The target is bacterial methylglyoxal synthase.

Target sequence: MKIAIIAHDGTKDRLRGFIQSKLDVISNHTIVCTKSTSKIVKEFDLDVTAVESGPLGGDAQIAAQIVSNEIEAVLFLRDPLGKHPHEPDINMLLRLCDVYQVPLATNFKTAEILLNHFKSL

Starting nanobody, numbered sequentially: QLQLVESGGGLVQPGGSLRLSCEASGFTYGILLTGWYRQAPGKQRELVAFIVGDAIAAYADSVKGRFTISRDNAKNTVYLQMNSLRPEDTAIYYCATIVRDYGSGGRYYSYWGKGTPVTVSS

Here is the predicted structure of the unmutated complex.
Amino acid sequence: MKIAIIAHDGTKDRLRGFIQSKLDVISNHTIVCTKSTSKIVKEFDLDVTAVESGPLGGDAQIAAQIVSNEIEAVLFLRDPLGKHPHEPDINMLLRLCDVYQVPLATNFKTAEILLNHFKSL
Amino acid sequence: QLQLVESGGGLVQPGGSLRLSCEASGFTYGILLTGWYRQAPGKQRELVAFIVGDAIAAYADSVKGRFTISRDNAKNTVYLQMNSLRPEDTAIYYCATIVRDYGSGGRYYSYWGKGTPVTVSS
Repeated sequence: MKIAIIAHDGTKDRLRGFIQSKLDVISNHTIVCTKSTSKIVKEFDLDVTAVESGPLGGDAQIAAQIVSNEIEAVLFLRDPLGKHPHEPDINMLLRLCDVYQVPLATNFKTAEILLNHFKSL
Repeated sequence: QLQLVESGGGLVQPGGSLRLSCEASGFTYGILLTGWYRQAPGKQRELVAFIVGDAIAAYADSVKGRFTISRDNAKNTVYLQMNSLRPEDTAIYYCATIVRDYGSGGRYYSYWGKGTPVTVSS
């Protein structure tokens, strides 16, 4: 199973620090991420699958993987005061994660709690 | 073979409405979501909306509040209700799916319809 990471450009430095601090957990998982997020995640020599920007786009690709039970957690790391025109619809992600019972973290603190749980398994 | 057939396009005046239909036929096993995309002349194809399951939908910002995507599973049909149409909505509208092909090691594929043209002009 995979961890999906979606992060806005305004969170790049914080994402790097977060990955660094949780590398021992993250390195044991396959990472699915948007193309822009993958540039940061790949700095850490992780097993990364960047979603295709093909005919249906990255948002639809992540949704398809949630529906097919391939995603064990979603980390949607955003600047709540930011303006990001290519942001996936958070309401759609909330509904998908509720229906398919996939843990969703919308901030770094919740993401930390989720990853600490995976570490204890 | 999975086939997608769009219908319901046409010429409409600004402020008008159209309902597009996307009927799926053939082997529909493995369809995970269905979406509508559009391409205006000289522009890149862009997402309009997609639906997962019966009611989980995402919309482009430019159409939120005006367009509604829905599904009728009994007819294997996905609809796009387009209200308050504007000239900038003029495009060829394509239905597309993401399919998981379990016979190909569980890979994801996209299937596209041929498109249905929509023209919004006075």

All structures and binding effects described here are computed predictions, and none has been measured.

## Mutant 1: position 52

Changing the nanobody's valine 52 to leucine, in CDR2, is predicted to be severely damaging. Val52 rests against target Val67 and Leu96, whereas the mutant cannot be placed reliably on the target. Both side chains are hydrophobic, so leucine's extra size or different branching is the likely problem. The starting design remains the template, the best design so far and the basis for the next edit.

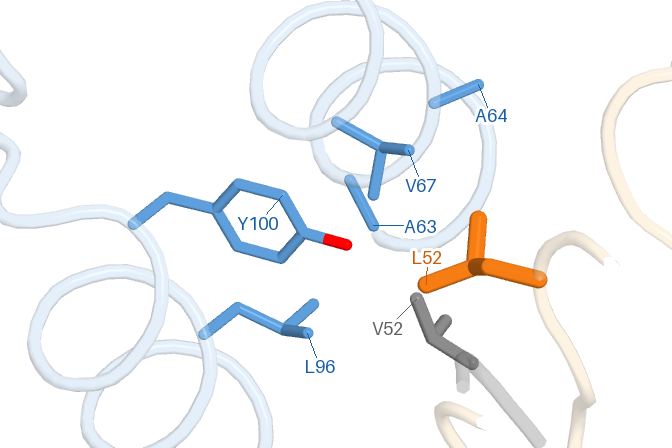
Valine 52 to leucine, with the old side chain in gray, the new in orange, and target residues including Val67 and Leu96 in blue. Each close-up shows one of several predicted models, with close polar atoms joined by dashes; the discussion ignores those that don't recur across predictions.

## Mutant 2: positions 50, 58 and 98

Phenylalanine 50 to tryptophan and alanine 58 to methionine in CDR2, with isoleucine 98 to valine in CDR3, rank better and give the new template. Trp50 keeps the same target partners: Asp59, Ala60, Ala63 and Met92. Where Ala58 touched target Met92, the longer Met58 reaches Arg95 and Leu96 further along the helix. Val98 gives up target Leu56 but retains Ala60, Gln61 and Ala64.

The nanobody also shifts, and its framework Tyr37 trades a hydrogen bond with the target's Leu56 backbone for one with Asp59. No single edit can be credited.

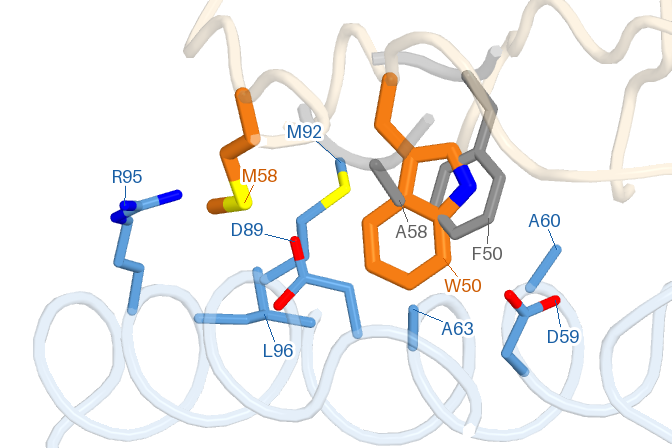
Phenylalanine 50 to tryptophan and alanine 58 to methionine, near target Asp59, Met92, Arg95 and Leu96.

## Mutant 3: position 100

With arginine 100 to lysine in CDR3, predicted binding is essentially unchanged. Either side chain forms a salt bridge with target Glu70, suggesting that the positive charge matters more than the group carrying it. The template keeps arginine.

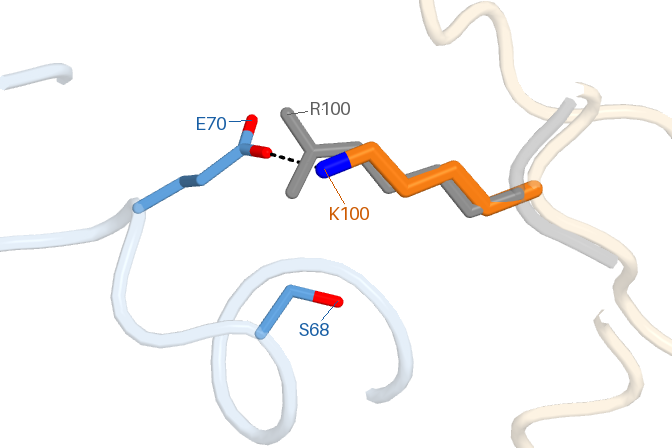
Arginine 100 to lysine, beside target Ser68 and Glu70.

## Mutant 4: positions 98 and 110

Valine 98 to leucine and serine 110 to tyrosine, both in CDR3, are together expected to reduce affinity sharply. In the template, Val98 lies on target Ala60, Gln61 and Ala64, and Ser110 hydrogen-bonds to that same glutamine. No dependable binding mode emerges for the mutant, perhaps because the larger side chains crowd this helix. Neither edit is kept.

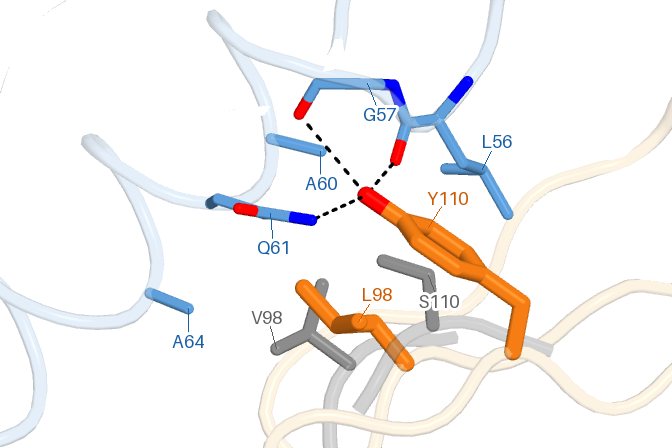
Valine 98 to leucine and serine 110 to tyrosine, near target Gly57, Ala60, Gln61 and Ala64.

## Mutant 5: positions 52 and 108

Pairing valine 52 to alanine with tyrosine 108 to phenylalanine, in CDR3, ranks far worse. Ala52 only grazes target Val67. Phe108 still covers target Ala64, Gln65 and Glu70, but without a hydroxyl it loses the hydrogen bonds to Ser68 and Glu70. The pose shifts, and a backbone hydrogen bond to target Gln61 also disappears. These polar losses are a plausible cause, though the edits are not separated. The template stands.

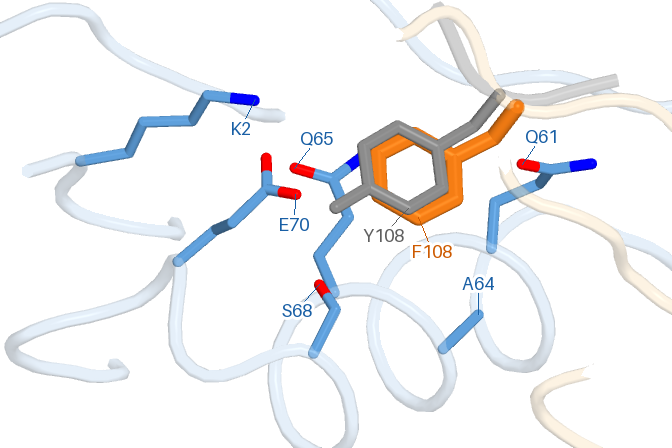
Tyrosine 108 to phenylalanine, among target Gln61, Gln65, Ser68 and Glu70.

## Mutant 6: position 32

In CDR1, leucine 32 to valine is predicted to be advantageous and enters the template. Although smaller, Val32 keeps the contact with target Ala64 and adds Val67. Nanobody Leu33 gains target Ala63 and nanobody Met58 gains target Met92, while a framework hydrogen bond to target Asn91 is lost. The shorter side chain may let the loop settle more snugly against the helix.

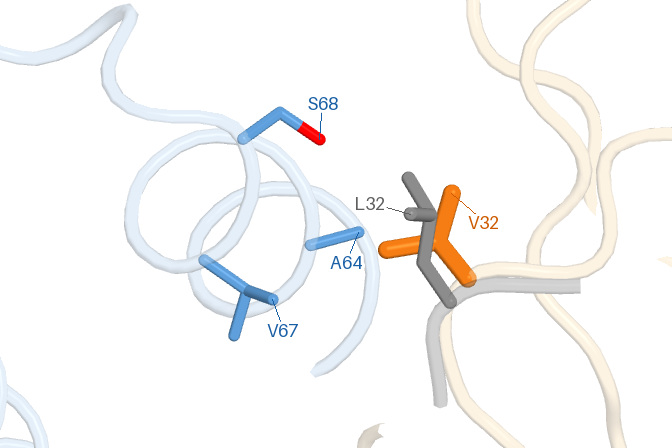
Leucine 32 to valine, facing target Ala64, Val67 and Ser68.

## Mutant 7: positions 58, 98 and 108

Methionine 58 to aspartate, valine 98 to threonine and tyrosine 108 to asparagine make a mutant that is far inferior by the score. It has no credible pose and is set aside. In the template, Met58 spans target Met92, Arg95 and Leu96, while Val98 and Tyr108 flank target Ala64. Polar replacements probably strip away too much nonpolar packing, but each edit's share is unknown.

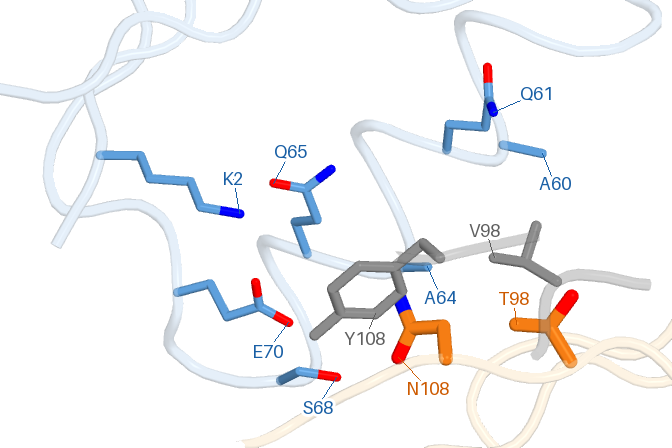
Tyrosine 108 to asparagine and valine 98 to threonine, near target Gln61, Ala64, Ser68 and Glu70.

## Mutant 8: position 110

Serine 110 to asparagine ranks worse, so the template retains serine. Asn110 preserves the hydrogen bond to target Gln61, leans against that residue and adds hydrogen bonds to the backbone of target Leu56 and Gly57. Elsewhere, nanobody Leu33 loses target Ala60. The contacts do not readily explain the decline, although new hydrogen bonds need not repay the cost of removing water from an amide.

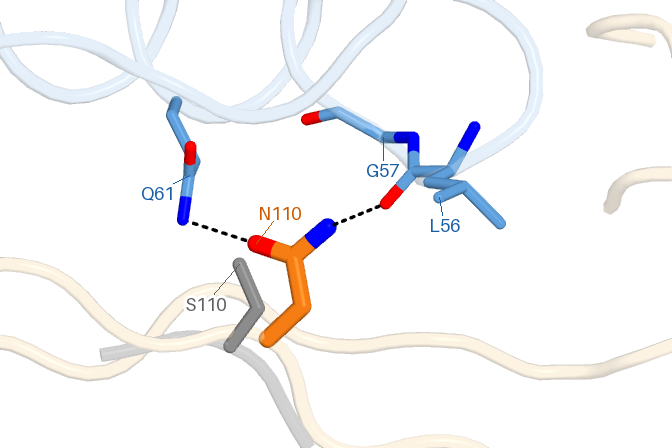
Serine 110 to asparagine, beside target Leu56, Gly57 and Gln61.

## Mutant 9: positions 100, 108 and 110

When arginine 100 to tyrosine, tyrosine 108 to glutamine and serine 110 to tyrosine are combined, predicted binding is greatly reduced. The modelled complex is too uncertain to show new contacts. The edits remove both the charge and the aromatic side chain that engage target Glu70, and add bulk beside target Gln61. Any of these could contribute, and none is carried forward.

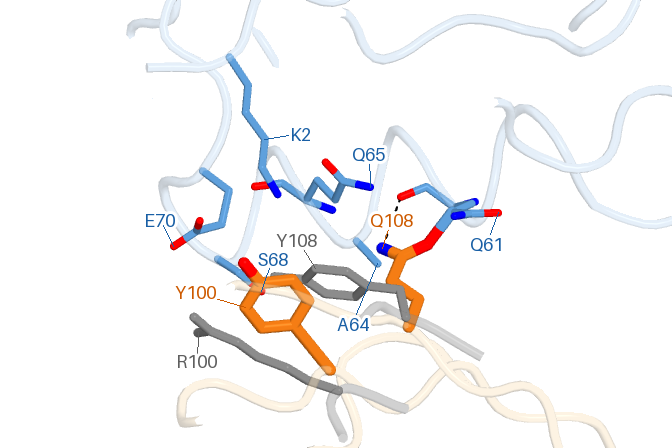
Tyrosine 108 to glutamine and arginine 100 to tyrosine, near target Gln65, Ser68 and Glu70.

## Mutant 10: position 58

Methionine 58 to glutamate is expected to reduce affinity, and the template is unaltered. Glu58 forms a salt bridge with target Arg95 and still touches Met92, but loses Leu96. Hydrogen bonds from nanobody Tyr37 to target Asp59 and from the Tyr108 backbone to target Gln61 also vanish. On this partly hydrophobic patch, a charge pair seems a poor exchange for methionine's packing.

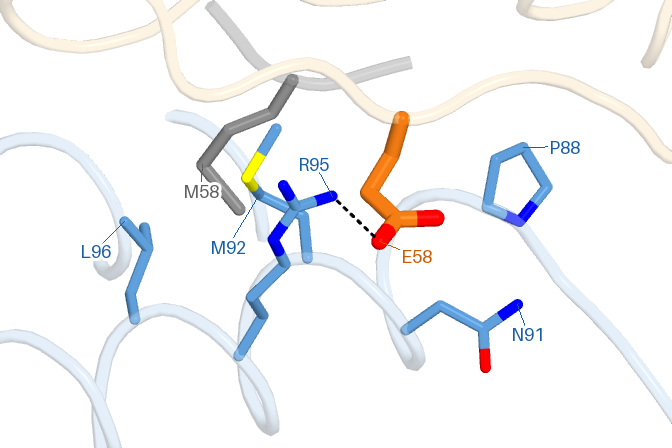
Methionine 58 to glutamate, against target Met92, Arg95 and Leu96.

## Mutant 11: positions 100 and 110

Arginine 100 to lysine with serine 110 to isoleucine is superior by the score, and both edits join the template. Lys100 maintains the salt bridge with target Glu70. Ile110 replaces serine's hydrogen bond with packing against target Gly57 and Gln61. Further away, nanobody Asp61 bonds to target Asn91 and Arg95, and the backbone of nanobody Tyr59 also engages that arginine. Since lysine alone makes little difference on an earlier template, isoleucine is the likelier source of the gain.

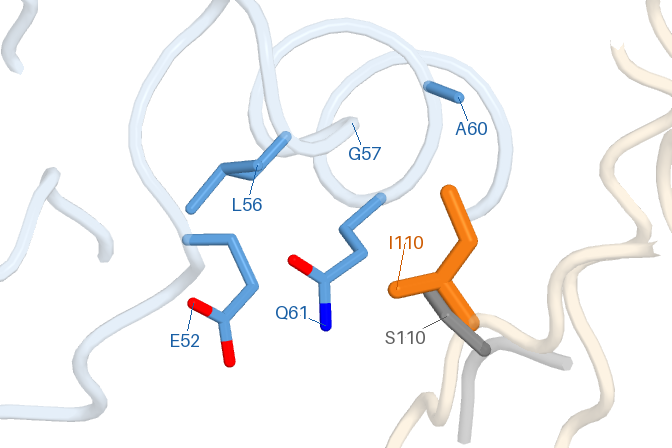
Serine 110 to isoleucine, next to target Leu56, Gly57 and Gln61.

## Mutant 12: positions 33, 58 and 108

Leucine 33 to glutamate in CDR1, methionine 58 to isoleucine and tyrosine 108 to arginine are jointly predicted to be highly damaging. The mutant finds no convincing placement, and the template stays. Leu33 normally meets target Ala60 and Ala63, whose methyl groups offer a carboxylate no partner. Losing the Tyr108 ring or the reach of Met58 may add to the cost.

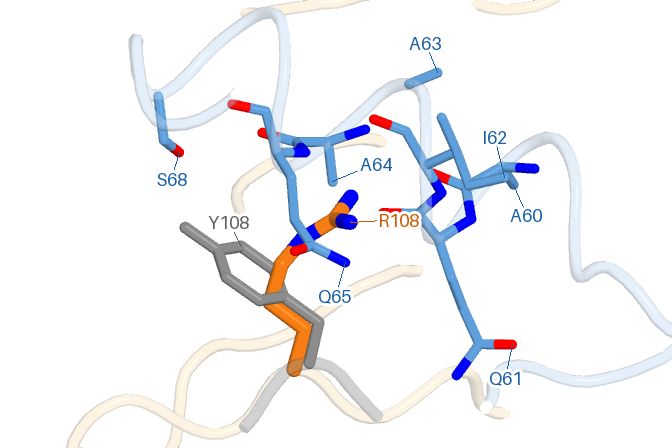
Tyrosine 108 to arginine, overlaid on the template's pose near target Gln61, Ala64, Gln65 and Ser68.

## Mutant 13: positions 33, 107 and 108

The mutant carrying leucine 33 to isoleucine, arginine 107 to methionine and tyrosine 108 to isoleucine ranks much worse and is dropped. Ile33 keeps target Ala63 and swaps Ala60 for Ala64. In CDR3, Arg107 only brushes target Thr49, and Met107 has no lasting partner. Ile108 retains the backbone hydrogen bond to target Gln61 but loses Ala64, Ser68 and Glu70. This is the most conspicuous loss, though again it is not isolated.

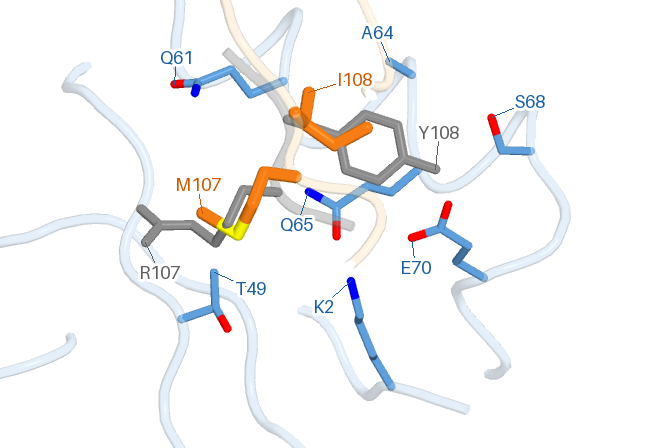
Tyrosine 108 to isoleucine and arginine 107 to methionine, with target Thr49, Gln61, Ser68 and Glu70.

## Mutant 14: positions 32 and 50

After valine 32 to tyrosine and tryptophan 50 to serine, predicted binding is strongly reduced, with no trustworthy pose. Tyrosine may be too large where Val32 meets target Ala64 and Val67, and serine probably leaves a gap where Trp50 covers target Asp59, Ala60, Ala63 and Met92. The template is retained.

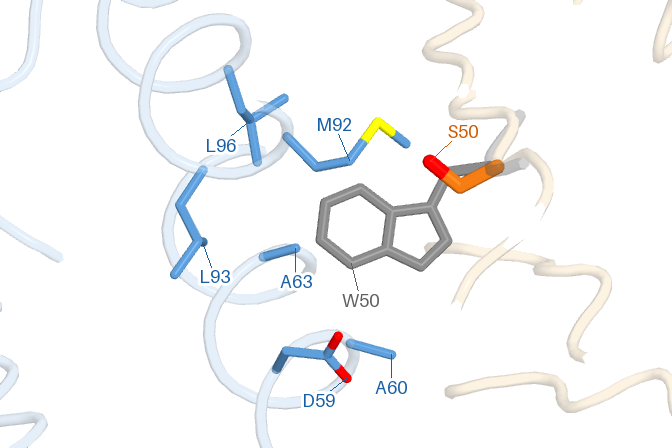
Tryptophan 50 to serine, overlaid on the template's pose near target Asp59, Ala60, Ala63 and Met92.

## Mutant 15: positions 50, 52 and 103

Tryptophan 50 to phenylalanine, valine 52 to alanine and glycine 103 to arginine are together expected to enhance affinity, and all are kept. Phe50 holds target Ala63 and Met92, releases Asp59 and Ala60, and gains Leu96. Nanobody Tyr37 now contacts target Gly57 and Ala60. Ala52 stays against target Val67, so alanine can be accommodated here despite mutant 5. Position 103, in CDR3, makes no persistent contact before or after, leaving its role unexplained.

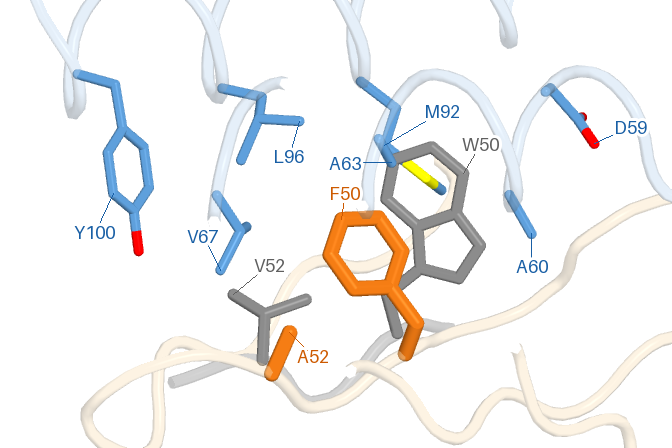
Tryptophan 50 to phenylalanine and valine 52 to alanine, against target Ala63, Val67, Met92 and Leu96.

## What the predictions favor

Mutant 15 is the best design overall. It ranks far better than the starting nanobody, and its interface is predicted with confidence.

Final sequence: QLQLVESGGGLVQPGGSLRLSCEASGFTYGIVLTGWYRQAPGKQRELVAFIAGDAIAMYADSVKGRFTISRDNAKNTVYLQMNSLRPEDTAIYYCATVVKDYRSGGRYYIYWGKGTPVTVSS

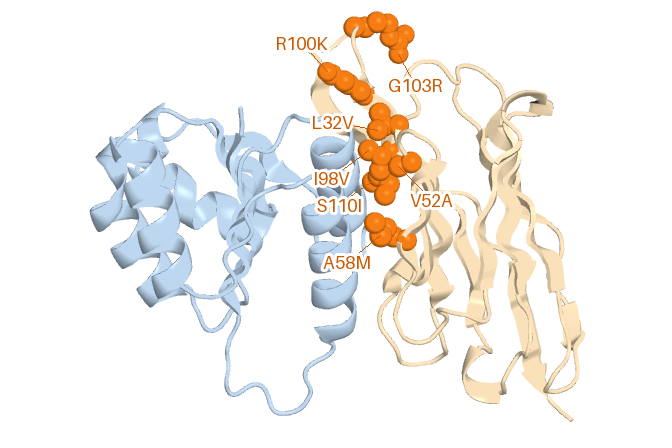
The final complex, with the target in pale blue, the nanobody in pale orange and side chains that differ from the start as orange spheres.

The predictions favor closely fitted nonpolar side chains over two target helices, one bearing Ala60, Ala63, Ala64 and Val67, the other Met92 and Leu96. On the nanobody, this means compact residues at 32, 52 and 98, leucine at 33, an aromatic ring at 50, methionine at 58 and probably isoleucine at 110.

Polar contacts complete the interface: a positive charge at nanobody position 100 for target Glu70, framework Tyr37 for target Asp59, and framework Asp61 for target Asn91 and Arg95. Nanobody Tyr108 both packs and hydrogen-bonds, and every mutant replacing it ranks far worse, although always alongside other edits.

The predictions disfavor leucine at 52 and, less certainly, added bulk at 32 or 98, tyrosine at 110 and a small polar residue at 50. They also disfavor glutamate at 58 and asparagine at 110, even though each makes new polar bonds to the target.